Interviewer: What surface does this nanobody cover on its target, a bacterial amidohydrolase?

The target is: MAQKPQFYPEEIERLRQAWQEMMQRRSEGIGSAWGDHYKLVAILRDCGVDAEFESSSQVENYVEHVITYGEAPDIY

The starting binder is: DVQLVESGGGLVQPGGSLRLSCAASGRTLSNLAVGWFRQAPGKEREFVVAINSNGNTDDAVSLEGRFTISRDNAKNTVYLQINSLRPEDTAVYYCASAEEVGTDGLWLLSPDSYWGQGTLVTVSS

Modelled complex:
């Protein structure tokens, strides 16, 4: 099934904010990878993304692509 | 499939302690990642603490170490010990479990995990 082809600006901003918070916690040494990745996936599901993820790298690659380009990646 | 049932919630005074249980049936928890989440009224569900199959734990730093997870494989149950309870800890507490996939192990718990129905903890004087 096709991935969500495009994201609305509000969706991108929600992902960007969660991404920035994750990166901030990482820089301070206080982050929880499980909590941060849970939140990223939860936002993606709210946006209608049903992509399957098999690693933390896939989640981060997917989100980074969306906040950069505004669209789902073909490969992640 | 695994079924998860939380229990142990209730009314407690600030400064008190409470132990929540997450009992599993349908499969053993020993090979699964298990975590606790909570959702306060009007707020998003948030991560509290998790334990992987190797016994390694990770918790939300904002909770100041007041939340401790443990696993009893003989009882197929995971526990959440909550100490120094505060009114802001009032929430429905959920346990979740997922299979560990890949070799890095960090990405396991998500909205797609197996979830219990929750147990309510109310902290008020």
């Amino acid at each position: 099934m096709a991935q969500k082809p495009q994201f609305y600006p509000e969706e991108i901003e929600r992902l960007r904010q969660a991404w920035q918070e994750m990166m901030q916690r990482r820089s301070e040494g206080i982050g929880s990878a499980w909590g941060d990745h849970y939140k990223l996936v939860a936002i993606l599901r709210d946006c209608g993304v049903d992509a399957e993820f098999e690693s933390s790298s896939q989640v981060e690659n997917y989100v980074e692509h969306v906040i950069t380009y505004g669209e789902a990646p073909d490969i992640y | 499939d695994v079924q998860l049932v939380e229990s142990g919630g209730g009314l407690v005074q600030p400064g008190g302690s409470l132990r929540l249980s997450c009992a599993a049936s349908g499969r053993t928890l020993s090979n699964l990642a298990v975590g606790w989440f909570r959702q306060a009224p009007g707020k998003e569900r948030e991560f509290v603490v998790a334990i992987n199959s190797n016994g390694n734990t990770d918790d939300a730093v904002s909770l100041e170490g007041r939340f401790t997870i443990s696993r009893d494989n003989a009882k197929n149950t995971v526990y959440l010990q909550i100490n120094s309870l505060r009114p802001e800890d009032t929430a429905v507490y959920y346990c979740a479990s997922a299979e560990e996939v890949g070799t890095d192990g960090l990405w396991l718990l998500s909205p797609d995990s197996y979830w219990g129905q929750g147990t309510l903890v109310t902290v008020s004087s």

Designer: A helical face and neighbouring loops. Numbering sequentially along each chain, binder Phe47, Ala50 and Asn52 surround target Trp34, while binder Phe37, Pro111 and Trp115 meet target Tyr38. Binder Glu44 and Asp112 form salt bridges with target Arg14 and Arg45, respectively. All structures and outcomes here are computed, with no laboratory measurement.

Interviewer: Does D58E+D104L+L106W+S110K make a better, worse or equivalent binder?

Designer: A far worse one, by prediction. Binder Asp58 originally hydrogen-bonds to target Ser32, and binder Ser110 rests against target Val41. Lysine may suit that nonpolar spot poorly, but the variant cannot be placed reliably, so the cause is uncertain.

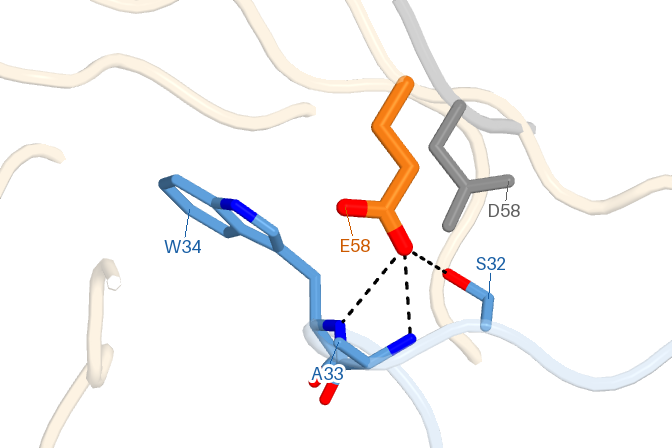
D58E near target Ser32 and Trp34, with the old side chain gray, the new orange and target residues blue. Here and below, any dashes link polar atoms that lie close in one sampled model; the text follows the consensus of the predictions, so the two can differ.

Interviewer: Will D58Q+V101T+L106S let the binder engage more strongly?

Designer: Yes, more strongly in the model, so this becomes the baseline. In CDR2, Gln58 keeps the bond to target Ser32 and adds packing and a backbone bond at target Trp34. In CDR3, Thr101 bonds to target Glu54's backbone, while Ser106 stays peripheral. The added hydrogen bonds plausibly help, but no substitution earns sole credit.

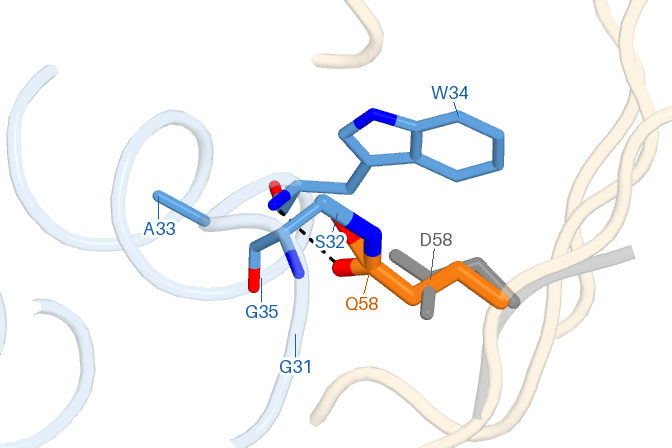
D58Q beside target Ser32, Ala33 and Trp34.

Interviewer: Does I51D+T57I+S106H+P111A leave affinity intact?

Designer: No, predicted affinity drops sharply. Binder Ala111 still meets target Tyr38 and Ala42 but loses proline's contact with target Val41. The salt bridge to target Arg14 and the bond to target Trp34's backbone also go. The other substituted positions hardly contact the target, so any effect may be indirect.

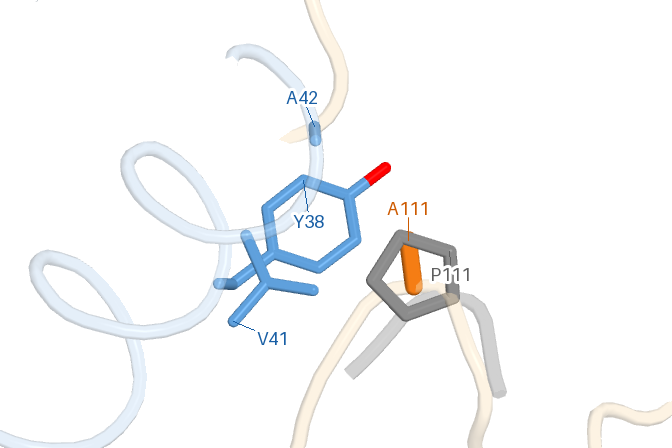
P111A with target Tyr38, Val41 and Ala42.

Interviewer: Does T101R+L108I+D112S strengthen binding?

Designer: No, modelled binding gets much weaker. Binder Arg101 gains a salt bridge to target Glu52, but neutral Ser112 gives up the binder's bridge to target Arg45, and binder Pro111 leaves target Tyr38 and Ala42. The new charge pair apparently cannot repay those losses along the helix.

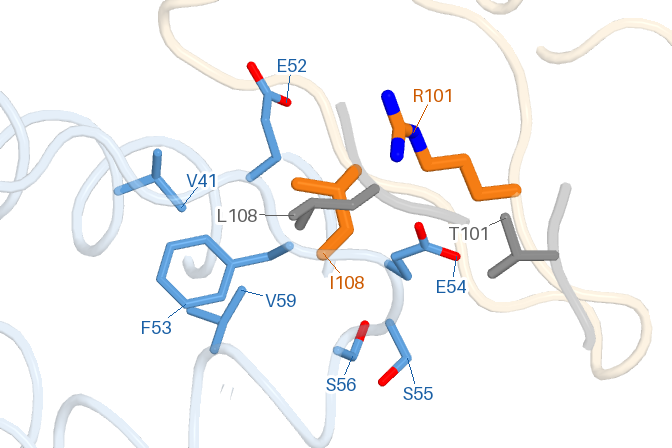
L108I and T101R near target Glu52, Phe53, Glu54 and Ser55.

Interviewer: After A50L+L108S+S110I+D112W, does the binder attach better?

Designer: No, it is predicted to attach far less well, with no dependable placement. In the baseline, binder Ala50 sits against target Trp34, and binder Leu108 against target Phe53 and Val59. Crowding the first spot or losing nonpolar bulk at the second could contribute, as could removing binder Asp112's charge.

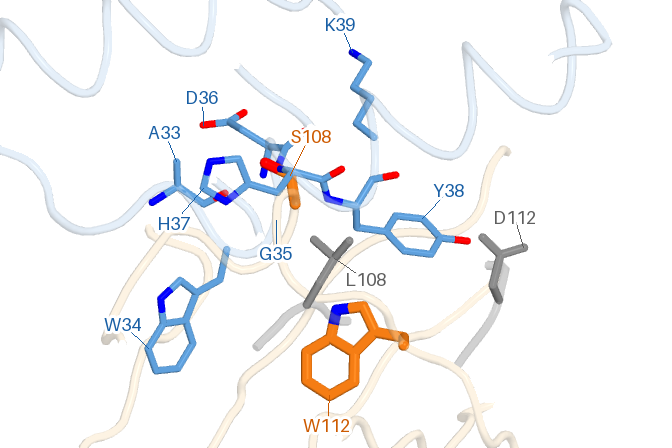
L108S and D112W laid onto the earlier design's pose, with target Ala33 through Lys39.

Interviewer: How does N52T+S106D+L109D compare: better, worse or equivalent?

Designer: Far worse, as computed. The original binder residues only graze target Trp34, Ser55 and Tyr38, respectively, and no trustworthy new arrangement emerges. Acidic side chains at these two CDR3 positions may be costly, but the contacts don't explain the drop.

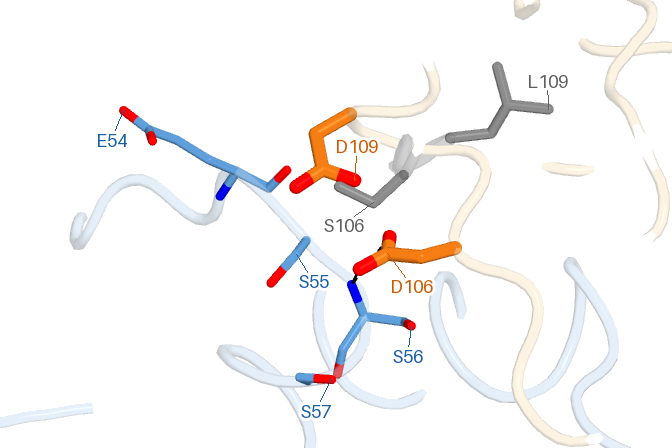
S106D and L109D near target Glu54 through Ser57.

Interviewer: Will G102S+S106P+W107K+L108F make it engage more strongly?

Designer: Yes, stronger engagement is predicted, and all four substitutions join the baseline. The binder shifts: its Pro106 now lies against target Trp34, a contact that binder position 107 gives up. Framework Arg45 hydrogen-bonds to target Tyr38, and binder Asp104 to target Ser56, although binder Ser110 and Pro111 lose some helix packing. Proline's rigidity may help shape CDR3, but its contribution isn't isolated.

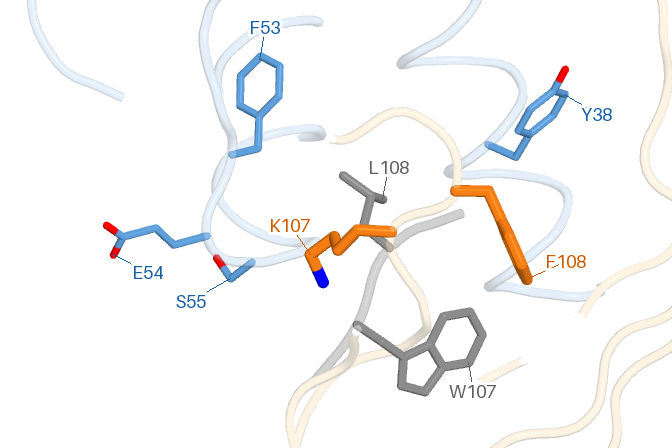
L108F and W107K near target Tyr38 and Glu54, with the old binder laid onto the new pose.

Interviewer: Is affinity preserved with L109V+S110D?

Designer: No, it is expected to fall. Binder Val109 keeps leucine's partners, target Tyr38, Val41 and Ala42, while binder Asp110 finds no lasting contact. However, binder Arg45 loses its bond to target Tyr38, and binder Pro111 leaves target Glu52, suggesting the cost arises at neighbouring contacts.

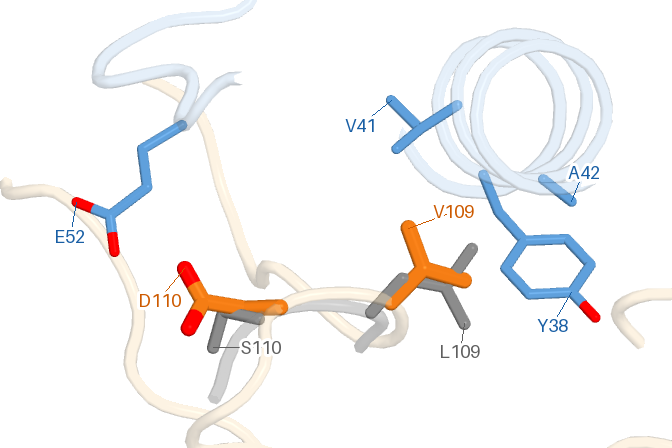
L109V and S110D with target Tyr38, Val41, Ala42 and Glu52.

Interviewer: Is binding stronger with I51W+N52D+D59R?

Designer: No, it is predicted to be much weaker. Binder Asn52 lies against target Trp34 in the baseline, while the other two positions make only glancing contact. New bulk and altered charges could disturb CDR2, though there is no reliable bound structure to show it.

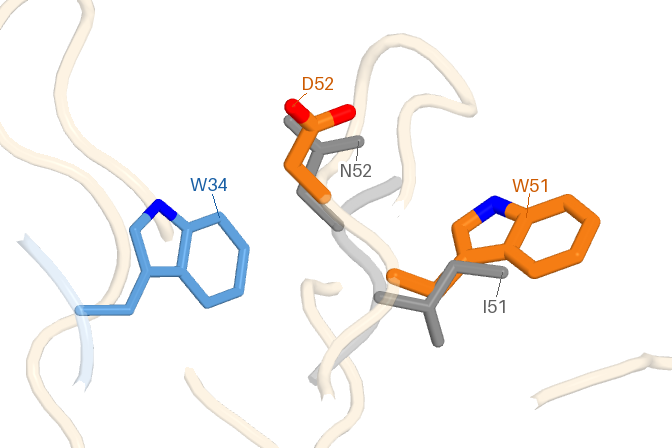
N52D and I51W beside target Trp34.

Interviewer: Would you say it attaches better after I51P+D59G+F108S?

Designer: No, far less well in the model. None of these positions is a major contact, yet the binder shifts. Its Ala33 and Phe37 reach target Trp34, but its Asn52 leaves that ring and its Arg45 loses the bond to target Tyr38. Proline and glycine may alter CDR2's backbone shape.

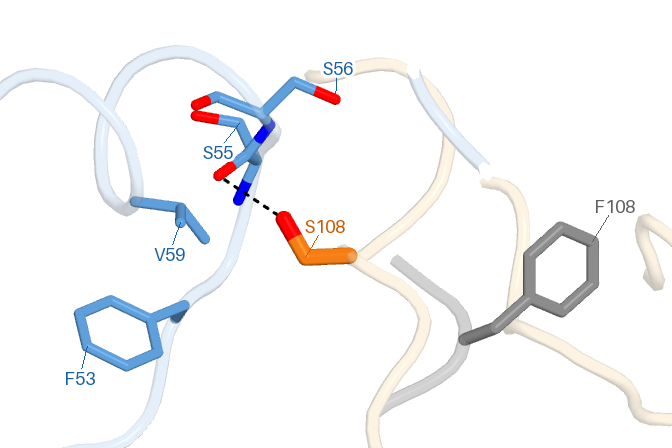
F108S near target Phe53, Ser55 and Val59, with the old binder laid onto the new pose.

Interviewer: Evaluate N52P+T57V+P111V: better, worse or equivalent?

Designer: A worse binder, by prediction. Binder Pro52 still meets target Trp34, and binder Val111 adds a bond from its backbone to target Glu52. But binder Gln58 loses its hydrogen bonds to target Ser32, Ala33 and Trp34, which may outweigh the gain.

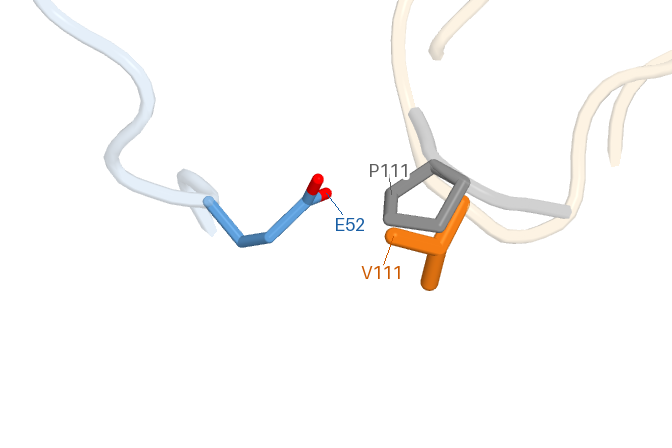
P111V beside target Glu52.

Interviewer: Will Q58E+T101V+S110G tighten engagement?

Designer: No, modelled engagement is about as strong, and the baseline stays. Binder Glu58 has glutamine's length and keeps its bonds to target Ser32 and the backbone of target Ala33 and Trp34. Accepting hydrogen bonds seems to matter more there than neutrality. The other two positions have little or no contact either way.

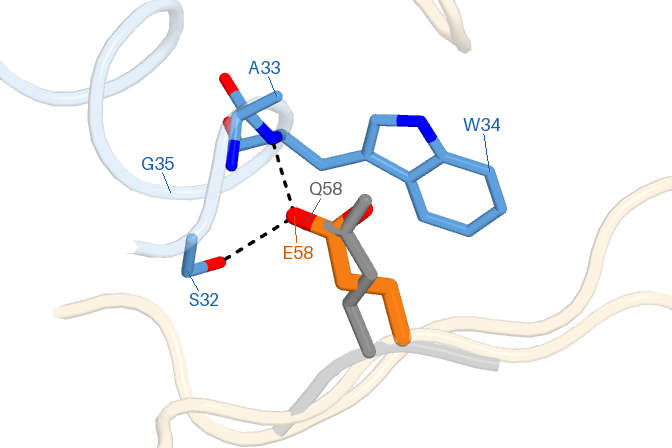
Q58E with target Ser32, Ala33 and Trp34.

Interviewer: Does affinity hold with I51R+T57I+F108Y+P111L?

Designer: No, computed affinity falls steeply, and the binder has no convincing placement. Binder Pro111 rests on target Glu52 in the baseline, while the others merely brush target Trp34 or Tyr38. These contacts don't identify a cause.

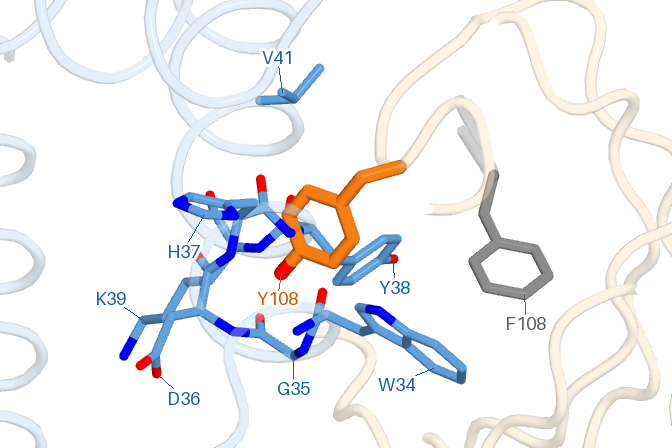
F108Y laid onto the earlier design's pose, with target Trp34, His37 and Tyr38.

Interviewer: Does Q58D+P106G+K107F strengthen binding?

Designer: No, predicted binding weakens. Binder Asp58 retains the hydrogen bonds, but binder Gly106 leaves target Trp34 and binder Phe107 takes over. In the shifted arrangement, binder Leu109 leaves target Tyr38 and Val41, and binder Arg45 loses its bond. Swapping rigid proline for flexible glycine may loosen the loop.

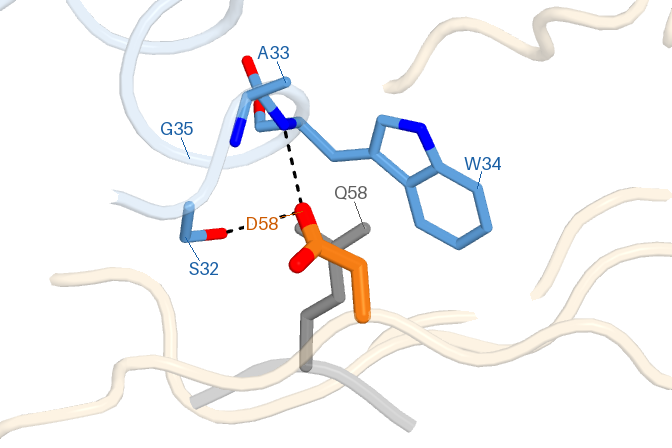
Q58D beside target Ser32 through Gly35.

Interviewer: After D59N+P106Q+L109A+P111A, does it attach better than the baseline?

Designer: No, it is expected to attach far less well. In the baseline's CDR3, Pro106 meets target Trp34, Leu109 covers target Tyr38, Val41 and Ala42, and Pro111 rests on target Glu52. Removing both prolines and trimming the leucine could cost loop rigidity and nonpolar contact together, though the variant's placement is too uncertain to tell.

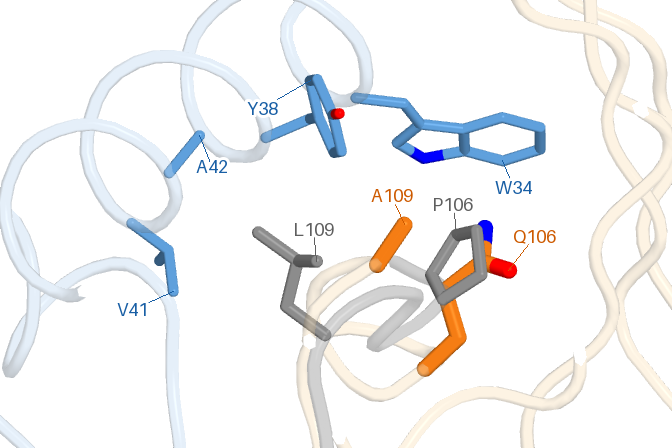
L109A and P106Q laid onto the earlier design's pose, with target Trp34, Tyr38, Val41 and Ala42.

Interviewer: Is Q58D+T101V+P106G+K107F a better, worse or equivalent binder?

Designer: A worse one in the model. This is the earlier Q58D+P106G+K107F variant plus binder Val101, which settles against target Glu54 where threonine has no lasting contact. The binder shifts again, its Arg45 and Leu109 lose the same helix contacts, and the added packing doesn't rescue the combination.

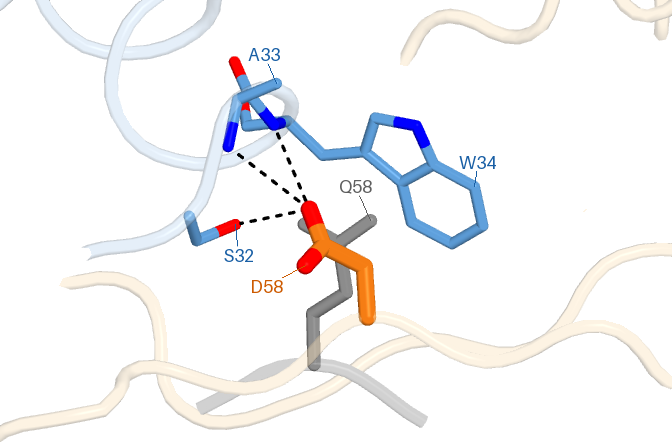
Q58D with target Ser32, Ala33 and Trp34.

Interviewer: Will N52Q+L109I let it engage the target more strongly?

Designer: No, less strongly, by prediction. Binder Gln52 stays against target Trp34, but binder Ile109 ends up on that ring too, instead of on target Tyr38, Val41 and Ala42. As the binder moves, its Arg45 and Gln58 lose their hydrogen bonds to target Tyr38 and Ser32, respectively. Isoleucine, like valine, branches close to the backbone and may suit this loop less well than leucine, though neither is tested alone.

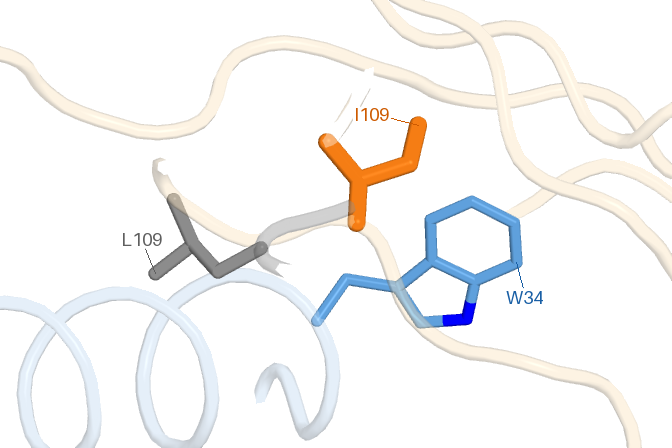
L109I beside target Trp34, with the old binder laid onto the new pose.

Interviewer: Does A50F+P106D leave affinity intact?

Designer: No, modelled affinity drops greatly. Binder Phe50 still touches target Trp34, while binder Asp106 trades proline's packing on that ring for a hydrogen bond to target Ser56. The binder shifts, and its Asn52 and Gln58 also stop packing on the tryptophan. A large ring in alanine's place may push the target away from its other CDR2 partners.

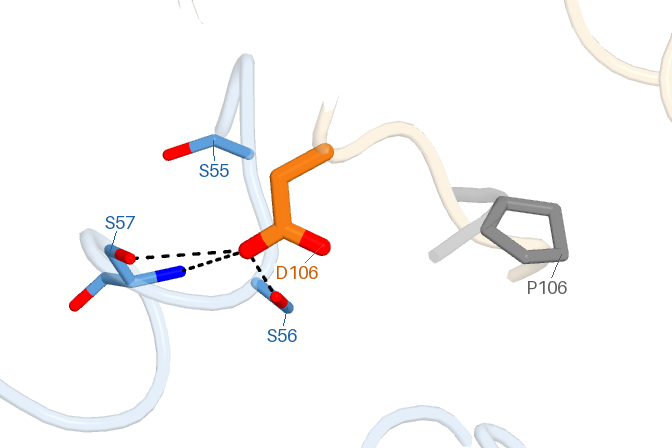
P106D near target Ser55, Ser56 and Ser57, with the old binder laid onto the new pose.

Interviewer: Does G105N+S113D strengthen binding?

Designer: Yes, predicted binding strengthens, and both CDR3 substitutions join the baseline. Binder Gly105 only skims target Trp34, whereas Asn105 has an amide side chain that hydrogen-bonds to it. Binder position 113 has no steady contact before or after. Elsewhere, binder Lys107 gains a salt bridge to target Glu54, binder Thr101 packs against that glutamate, and binder Asp59's backbone bonds to target Ser32. These gains seem to outweigh binder Asp104's lost bonds to target Ser56, but neither substitution is isolated.

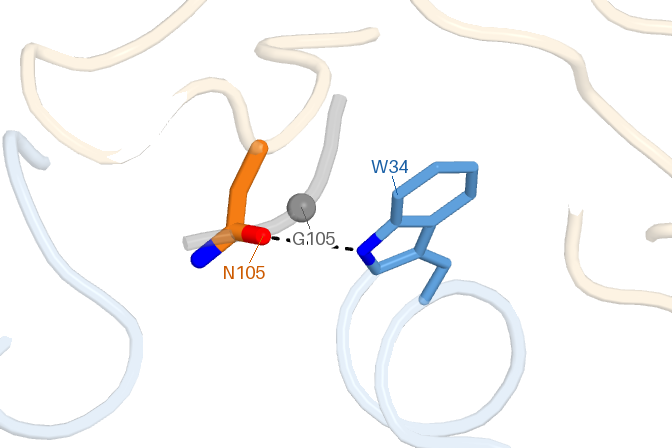
G105N beside target Trp34.

Interviewer: Which design is best overall?

Designer: That last variant, which is predicted to bind far better than the start and has a confidently modelled interface. Relative to the start, it carries D58Q+V101T+G102S+G105N+L106P+W107K+L108F+S113D.

Its sequence is: DVQLVESGGGLVQPGGSLRLSCAASGRTLSNLAVGWFRQAPGKEREFVVAINSNGNTQDAVSLEGRFTISRDNAKNTVYLQINSLRPEDTAVYYCASAEETSTDNPKFLSPDDYWGQGTLVTVSS

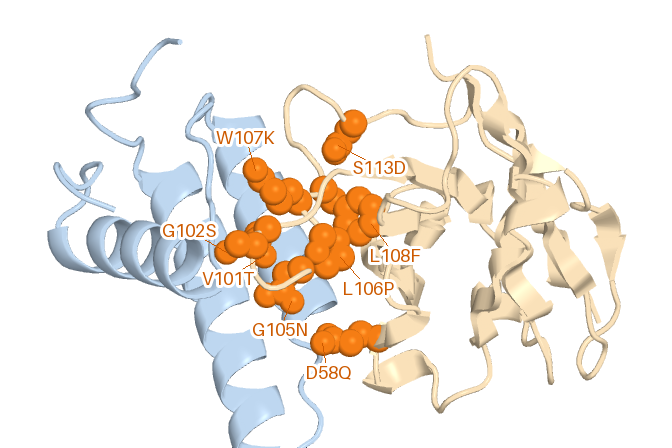
The whole final complex, with the target pale blue, the binder pale orange and side chains that differ from the start as orange spheres.

Interviewer: What does this target want from a binder?

Designer: The predictions favor enclosing two aromatic residues, target Trp34 and Tyr38. Around the tryptophan, the binder supplies aromatic Phe47, small Ala50, rigid Pro106 and the amides Asn52 and Asn105. Around the tyrosine, it supplies aromatic Phe37, Phe47 and Trp115, a hydrogen bond from Arg45, and nonpolar Leu109, which also covers target Val41 and Ala42.

At the edges, they favor a hydrogen-bond acceptor such as glutamine at binder position 58, facing target Ser32 and the adjoining backbone. Binder Glu44 and Lys107 offer opposite charges to target Arg14 and Glu54, while binder Ser110 and Pro111 meet target Glu52.

They disfavor variants that put bulk at binder position 50, put glycine or aspartate at 106, or replace binder Ile51, Asn52, Leu109 or Pro111. Those substitutions always come with others, so each is a caution rather than a proven cause.